The target is a polymerase nucleotidyl transferase domain-containing protein from unclassified Methanosarcinales: MGKERSKLIKSLKEFKDIICQKYDIKEVILFGSQVSGTADEESDVDLIVVGDEFKDKSPLKRPFELYLEWTMDYPVDFLCYTPEEFEEKRNEISIVRHAIHEGIAI

The starting binder is a nanobody of 126 residues: QVQLVESGGGLVQAGDSLRLSCAASGRILRTVFTAWFRQAPGKEREFVAAILLKYGPLYYADSVRGRFTISKDNAKNTVNLRMNSLKSEDTAIYYCAAKMIVIDEVTGRRVMKEYWGQGTQVTVSS

The predicted pose of the binder on its target:
């Protein structure tokens, strides 16, 4: 693990600690170019976030509170699932299954 | 470099409507969301409404749901807050805030930053 990626992961663990204290969130997975080694200076941080916090929220409304808590200057994208949705996606050919195999659990 | 400027505040009577506007200036690559917050004297700043601009979902605090409407005006490139059925408890300084992706002038990299306006006073008299 490179020094730059180690710093990102440390910061993401701090972020996860904050959102888990405030919201009903269970898992955060880093995936995409930051993991595969194709990241350049303009690549977004891609995060899967899993939690019961997202029950009763439409998929488009789910990321808002996470954006409010995001203080890093990395551009970020959130994919937000309930635990039930995450388990369903894990068992399909999907971005979630790929992220579980290739990503880094925070 | 990036500035958010609120307009449209003023003194109105209970039951009246007002429309606030938030205009952004500067070199902005993308706006992630725009939100309105407010702060009454002696109280903490509180969330009022937000719009995520990529897909357009809207968020409202319970205290304003059904009375306030947040929207994007593409012709004027502003985010507006239409406030109907105003009450005295809506009296506050209203702030526009946004998270935006910009170019960092020192590094040349894309970065996500938070910006706040200076605020606009809304006063609702009985």
């Amino acid at each position: 693990m490179g020094k730059e990626r180690s710093k990102l992961i440390k910061s993401l663990k701090e972020f996860k600690d904050i959102i888990c204290q405030k919201y009903d969130i269970k898992e955060v997975i880093l995936f995409g170019s930051q993991v595969s080694g194709t990241a350049d200076e303009e690549s977004d941080v891609d995060l899967i976030v899993v939690g019961d916090e997202f029950k009763d929220k439409s998929p488009l409304k789910r990321p808002f509170e996470l954006y409010l808590e995001w203080t890093m200057d990395y551009p970020v994208d959130f994919l937000c699932y309930t635990p039930e949705e995450f388990e369903e996606k894990r068992n399909e050919i999907s971005i979630v299954r790929h992220a579980i195999h290739e990503g880094i659990a925070i | 470099q990036v500035q958010l400027v609120e307009s449209g505040g003023g003194l109105v009577q209970a039951g009246d409507s007002l429309r606030l506007s938030c205009a952004a200036s500067g070199r902005i690559l993308r706006t992630v969301f725009t939100a309105w917050f407010r702060q009454a004297p002696g109280k903490e700043r509180e969330f009022v409404a937000a719009i995520l601009l990529k897909y357009g979902p809207l968020y409202y605090a319970d205290s304003v749901r059904g009375r306030f409407t947040i929207s994007k005006d593409n012709a004027k490139n502003t985010v507006n807050l239409r406030m109907n059925s105003l009450k005295s408890e809506d009296t506050a300084i209203y702030y526009c805030a946004a998270k935006m992706i910009v170019i960092d002038e020192v590094t040349g990299r894309r970065v996500m930053k938070e910006y706040w306006g200076q605020g606009t006073q809304v006063t609702v008299s009985s």

The site spans the target's helical residues L60, K61, P63, F64, E65, Y67 and L68, the strand from V76 to F78, and loops that include E41, E42, D44, W70, D73 and P75. It offers a largely hydrophobic patch with acidic residues nearby. The binder's CDR1, CDR2 and framework cover the helical part, while CDR3 reaches the loops. Numbering runs sequentially along each chain and follows no antibody scheme.

Every structure here is a computed model, and every outcome is a prediction, not a measurement. Each design mutates the template, meaning the best binder so far, and is compared with it.

What does V32->I/L58->T do to the starting binder? It is predicted to strengthen binding greatly, and this design becomes the template. In CDR1, I32 rests against target Y67 as valine did, with an extra carbon to offer the ring. In CDR2, the backbone hydrogen bond from L58 to target K61 gives way to a glancing contact from T58. A snugger fit on Y67 may contribute, but the contacts do not explain so large a gain, and neither mutation can be credited alone.

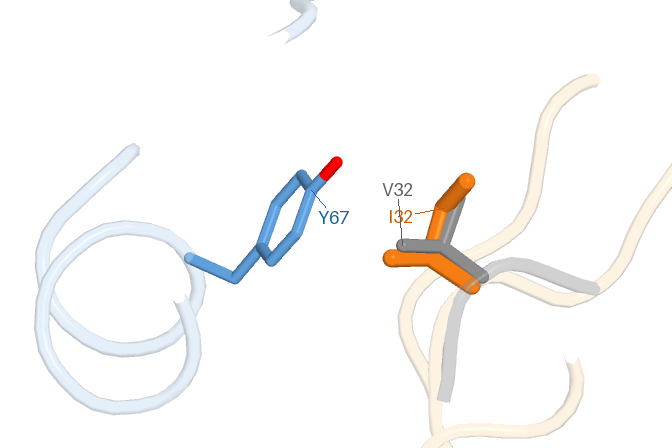
V32->I beside target Y67, with the old side chain in gray, the new one in orange and the target in blue. Dashes in these pictures mark polar contacts in a single prediction; the text counts only contacts that most of the models share.

How does the new template respond to F33->R/Y59->S? Predicted binding weakens sharply, so the template stays. Its CDR1 residue F33 lies against target F64, Y67 and L68, while Y59 in CDR2 leans on K61 and F64 and hydrogen bonds to the K61 backbone. The variant cannot be placed reliably. Trading these rings for a charge and a small polar group plausibly leaves the hydrophobic helix poorly covered.

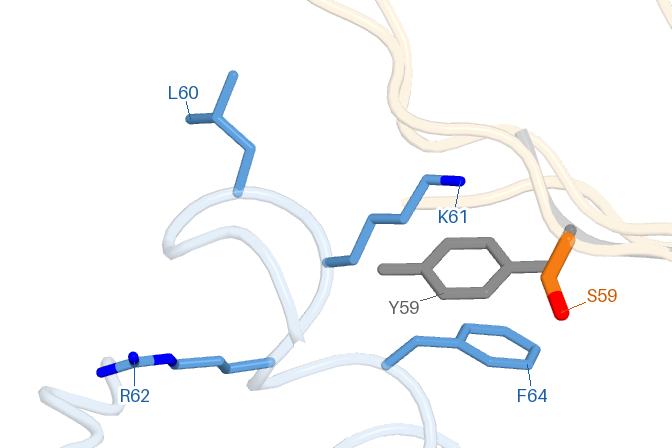
Y59->S overlaid on the template's pose, with target L60, K61, R62 and F64.

What about L53->E/K54->R in CDR2, together with M100->A in CDR3? The combination is predicted to strengthen binding, and all three mutations are carried forward. None of these positions holds a lasting contact with the target, before or after. A change in loop shape or overall charge is conceivable, but direct contacts offer no explanation.

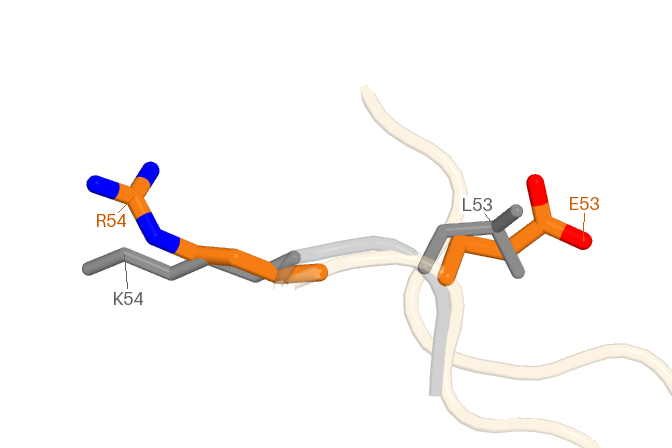
L53->E/K54->R, with no target residue near enough to be drawn.

Suppose the mutations are Y55->R/G108->D: what follows? Binding is expected to weaken, and the pair is dropped. Y55 in CDR2 sits against target L60, whereas arginine finds no stable partner. Position 108 in CDR3 has none in either form. Lost hydrophobic cover on L60 is the likelier cause, although an added aspartate could also be unwelcome near an acidic site.

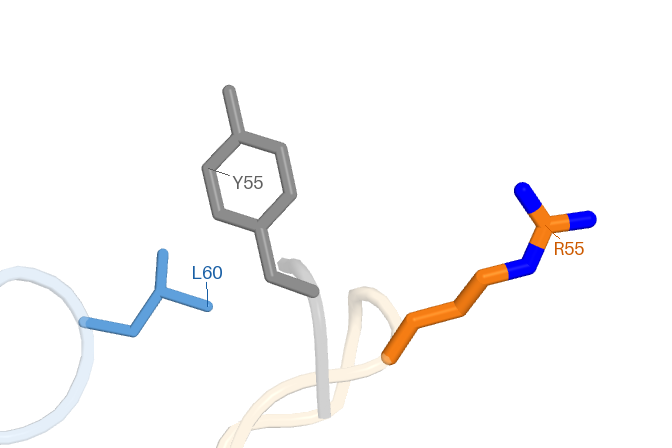
Y55->R, shown with target L60.

Where does Y59->S/V111->I lead? It leads to much weaker predicted binding, and the template is unchanged. S59 still touches target F64 but loses tyrosine's packing and hydrogen bond with K61. In CDR3, V111 rested on target D73, while I111 only grazes D73 and P75. Elsewhere, binder L52 gains contact with target Y67, but binder F33 and F47 both come away from F64, suggesting that the fit around that ring has shifted.

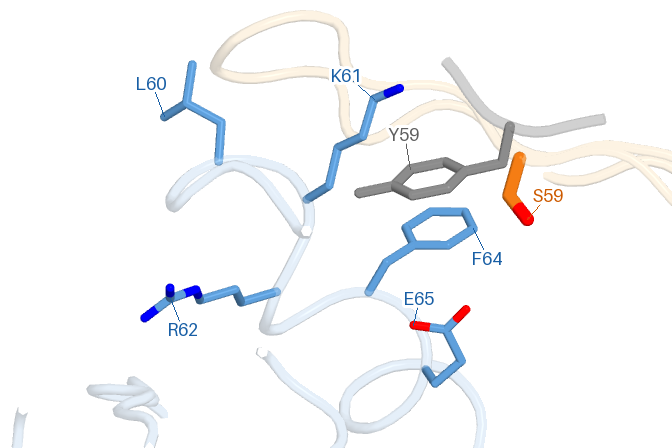
Y59->S among target L60, K61, R62, F64 and E65.

What should we expect from F33->L/K99->R, which keeps one side chain hydrophobic and the other positive? The pair is predicted to weaken binding severely and is not kept. In the template, F33 spans target F64, Y67 and L68, and K99 in CDR3 hydrogen bonds to the backbone of target Y67 and W70. No dependable arrangement emerges for the variant. Shape may matter here, since leucine lacks the flat ring and arginine has a bulkier tip than lysine.

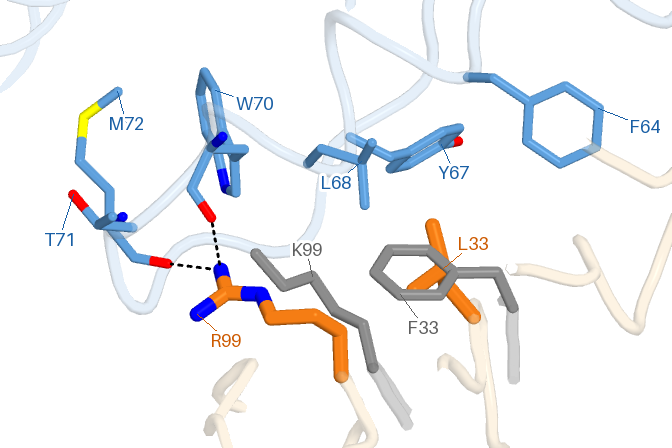
F33->L/K99->R, with target F64, Y67, L68, W70, T71 and M72.

And if the mutations are F33->V/R110->M? Modeled binding is far weaker, so the template stands. Valine is probably too short to cover the helical patch beneath F33, and methionine cannot reproduce the salt bridge from R110 in CDR3 to target D44. Both explanations are inferred from the template, because the variant's position on the target is uncertain.

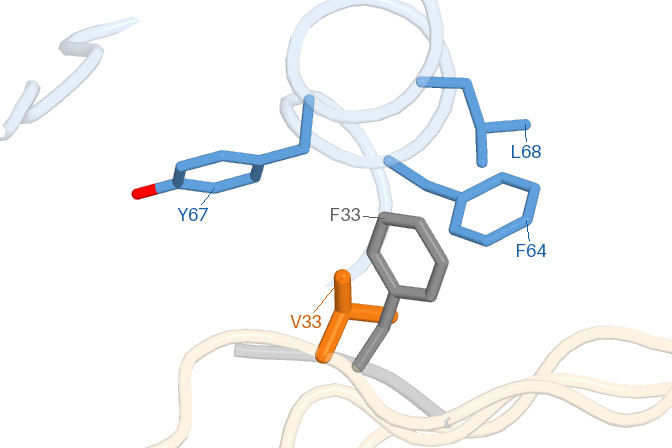
F33->V, shown with target F64, Y67 and L68.

How does P57->W/R110->H fare? A large loss of binding is predicted, and the design is set aside with no trustworthy model of its complex. In the template, P57 in CDR2 fits against target L60 and K61, where tryptophan may be too bulky. Histidine, shorter than arginine and mostly uncharged, would be a poor substitute in the salt bridge to target D44.

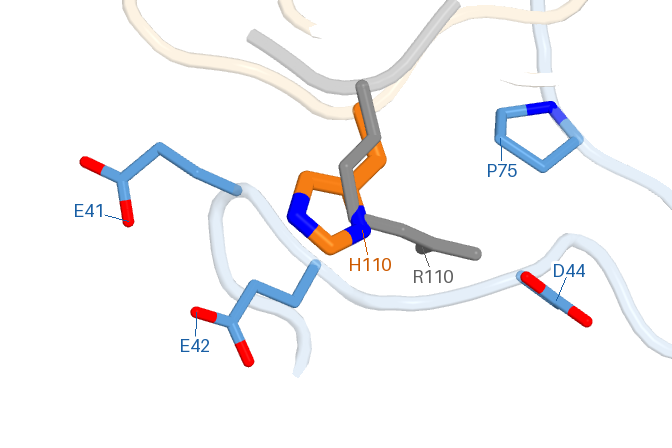
R110->H, with target E41, E42, D44 and P75.

What comes of P57->A/T58->L/M112->I? Together they are predicted to weaken binding greatly, and the template remains. A57 keeps contact with target L60 but loses K61, while L58 restores the original backbone hydrogen bond to K61. In CDR3, I112 preserves methionine's backbone bond to target D73 and its contact with P75, but exchanges V76 for W70 and Y74. The branched side chain may fit less well than flexible methionine, or reversing the earlier mutation at 58 may be costly; this design cannot separate the effects.

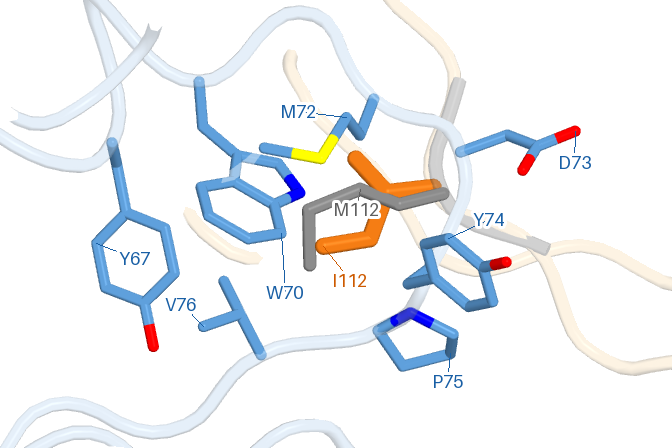
M112->I among target Y67, W70, M72, D73, Y74, P75 and V76.

What happens with R30->E/P57->A? This pair is predicted to strengthen binding and joins the template. R30 in CDR1 only brushed target D77, and E30 makes no lasting contact. A57 again keeps target L60 and gives up K61. The notable change is at binder R54, which now forms a salt bridge with D77 and hydrogen bonds to target Y67 and the V76 backbone. Removing a competing arginine, or freeing CDR2 from proline, may let R54 settle there. Evidently A57 can belong to an improved design, which points suspicion at its partners in the previous one.

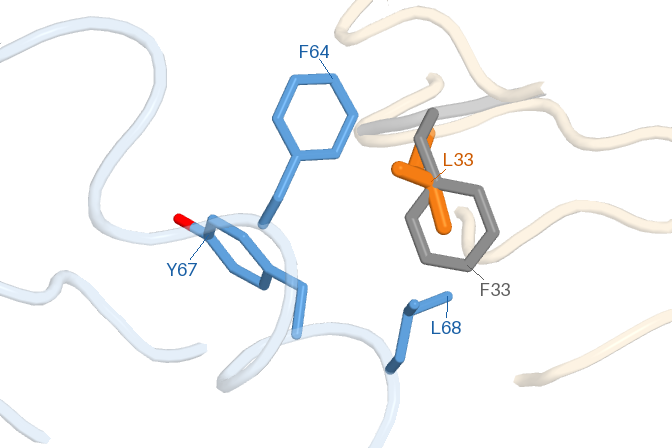
F33->L, shown with target F64, Y67 and L68.



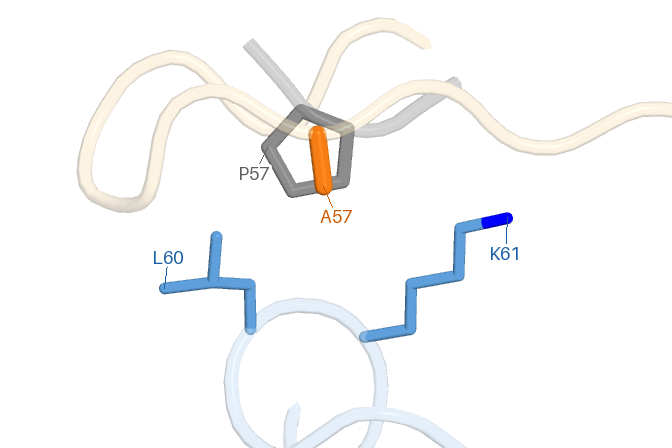
P57->A, shown with target L60 and K61.

The combination F33->L/R110->G comes just before that last design, on the template that still has R30 and P57; how does it compare with that earlier template? Predicted binding is far weaker, and neither mutation is carried forward. The variant has no reliable placement, but it removes both the ring that covers target F64, Y67 and L68 and the charge that pairs with D44. Glycine may also loosen CDR3.

Returning to the template with E30 and A57, what does R54->W/Y59->E/K99->I do? It is predicted to weaken binding drastically and is discarded. The complex cannot be modeled with confidence, so we reason from what is removed. Tryptophan cannot form R54's salt bridge with target D77, glutamate puts a charge where Y59 covers K61 and F64, and isoleucine has no side-chain donor for the backbone of Y67 and W70. Any of these could contribute.

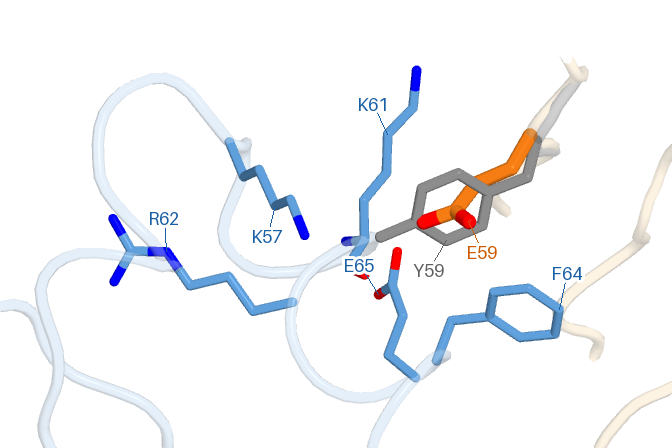
Y59->E overlaid on the template's pose, with target K57, K61, R62, F64 and E65.

Which way does Y55->L/Y59->S move things? Computed binding weakens, and the template is retained. By now binder Y55 lies against target L60, P63 and Y67 and hydrogen bonds to Y67; leucine keeps only L60. S59 loses hold of target K61 and F64, and binder R54 also loses its bonds to Y67, V76 and D77. The tyrosines may therefore help position CDR2 as well as cover the helix.

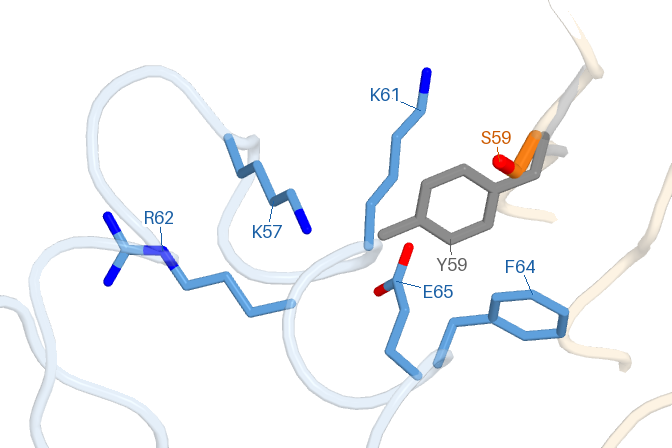
Y59->S, with target K57, K61, R62, F64 and E65.

What is the effect of F33->Y/R54->E/E114->D? Predicted binding is about the same, so the template is not replaced. Y33 covers target F64, Y67 and L68 just as phenylalanine does. E54 gives up arginine's bonds to Y67, V76 and D77, and position 114 in CDR3 trades a faint contact with target L68 for one with W70. Binder Y55 lets go of P63 and Y67, while A57 gains packing on K61 and K99 on Y67. An aromatic ring seems sufficient at 33, and R54's bonds appear dispensable here, though gains may be offsetting losses.

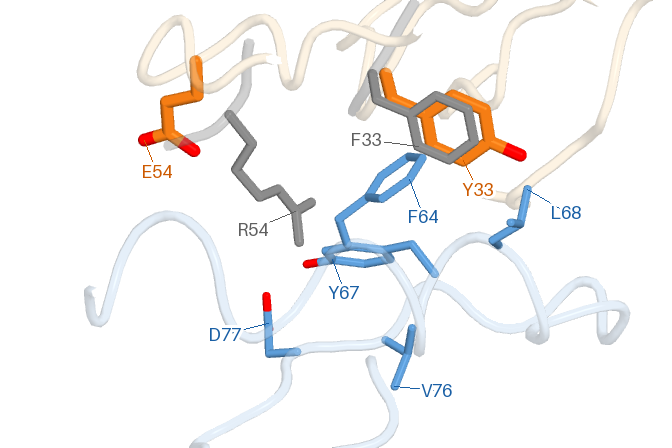
F33->Y/R54->E, with target F64, Y67, L68, V76 and D77.

How about F33->S/I101->F? Binding is predicted to fall steeply, and the design is left behind without a credible pose. Serine offers little surface to the hydrophobic patch under F33. I101 in CDR3 only skims target P75, and a ring there evidently does not rescue the design; whether it does harm of its own is unknown.

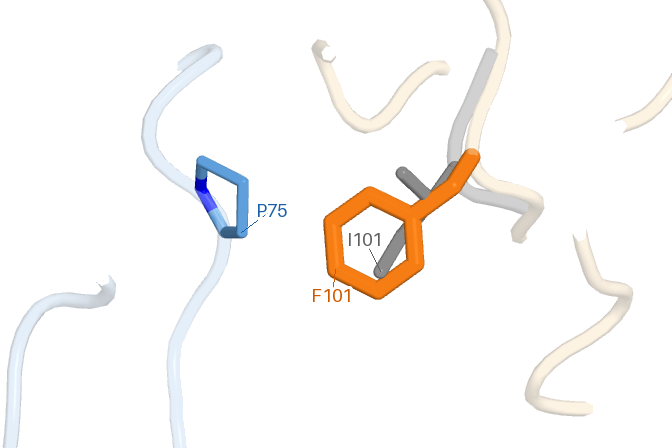
I101->F overlaid on the template's pose, with target P75.

What does F33->M/A57->Y bring? It brings a large predicted weakening of binding, and the template holds. M33 still reaches target F64, Y67 and L68, Y57 touches K61 as well as L60, and binder K99 gains packing on Y67 and L68. R54 loses its bonds to Y67, V76 and D77, but a similar loss was tolerated earlier, so the contacts do not fully explain the result. Methionine may touch the same residues without fitting like a ring, or tyrosine may crowd CDR2.

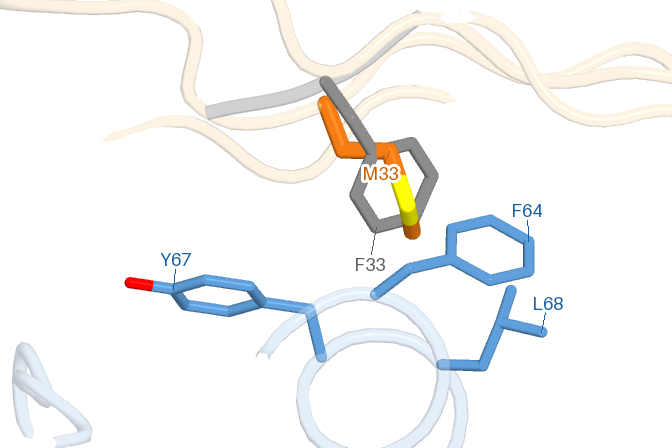
F33->M, shown with target F64, Y67 and L68.

The best design overall carries R30->E/V32->I/L53->E/K54->R/P57->A/L58->T/M100->A. It is predicted to bind far more strongly than the starting binder, with moderate confidence in its modeled interface.

Its sequence is: QVQLVESGGGLVQAGDSLRLSCAASGRILETIFTAWFRQAPGKEREFVAAILERYGATYYADSVRGRFTISKDNAKNTVNLRMNSLKSEDTAIYYCAAKAIVIDEVTGRRVMKEYWGQGTQVTVSS

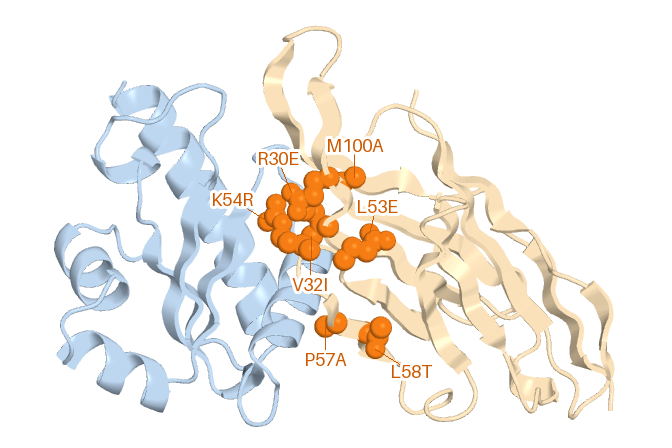
The whole final complex, with the target in pale blue, the binder in pale orange and the side chains that differ from the start as orange spheres.

So what does this target want from a binder? The predictions favor hydrophobic cover for its helix, centered on phenylalanine or tyrosine at binder position 33. Around it, binder F47, A50, L52 and Y59 meet target F64, I32 meets Y67, and Y55 spans L60, P63 and Y67. Tyrosine is favored at both 55 and 59, with a compact residue at 57 and threonine at 58. In CDR3, the predictions favor lysine at 99 for the target backbone, arginine at 110 for D44, and methionine at 112 against Y67, P75 and V76. Arginine at 54 can pair with target D77 but appears replaceable.

The changes to avoid are nonaromatic residues at 33, 55 or 59, large rings at 57, and loss of the positive charge at 110. Since every design changes several residues at once, these preferences are inferences from recurring patterns in the predictions.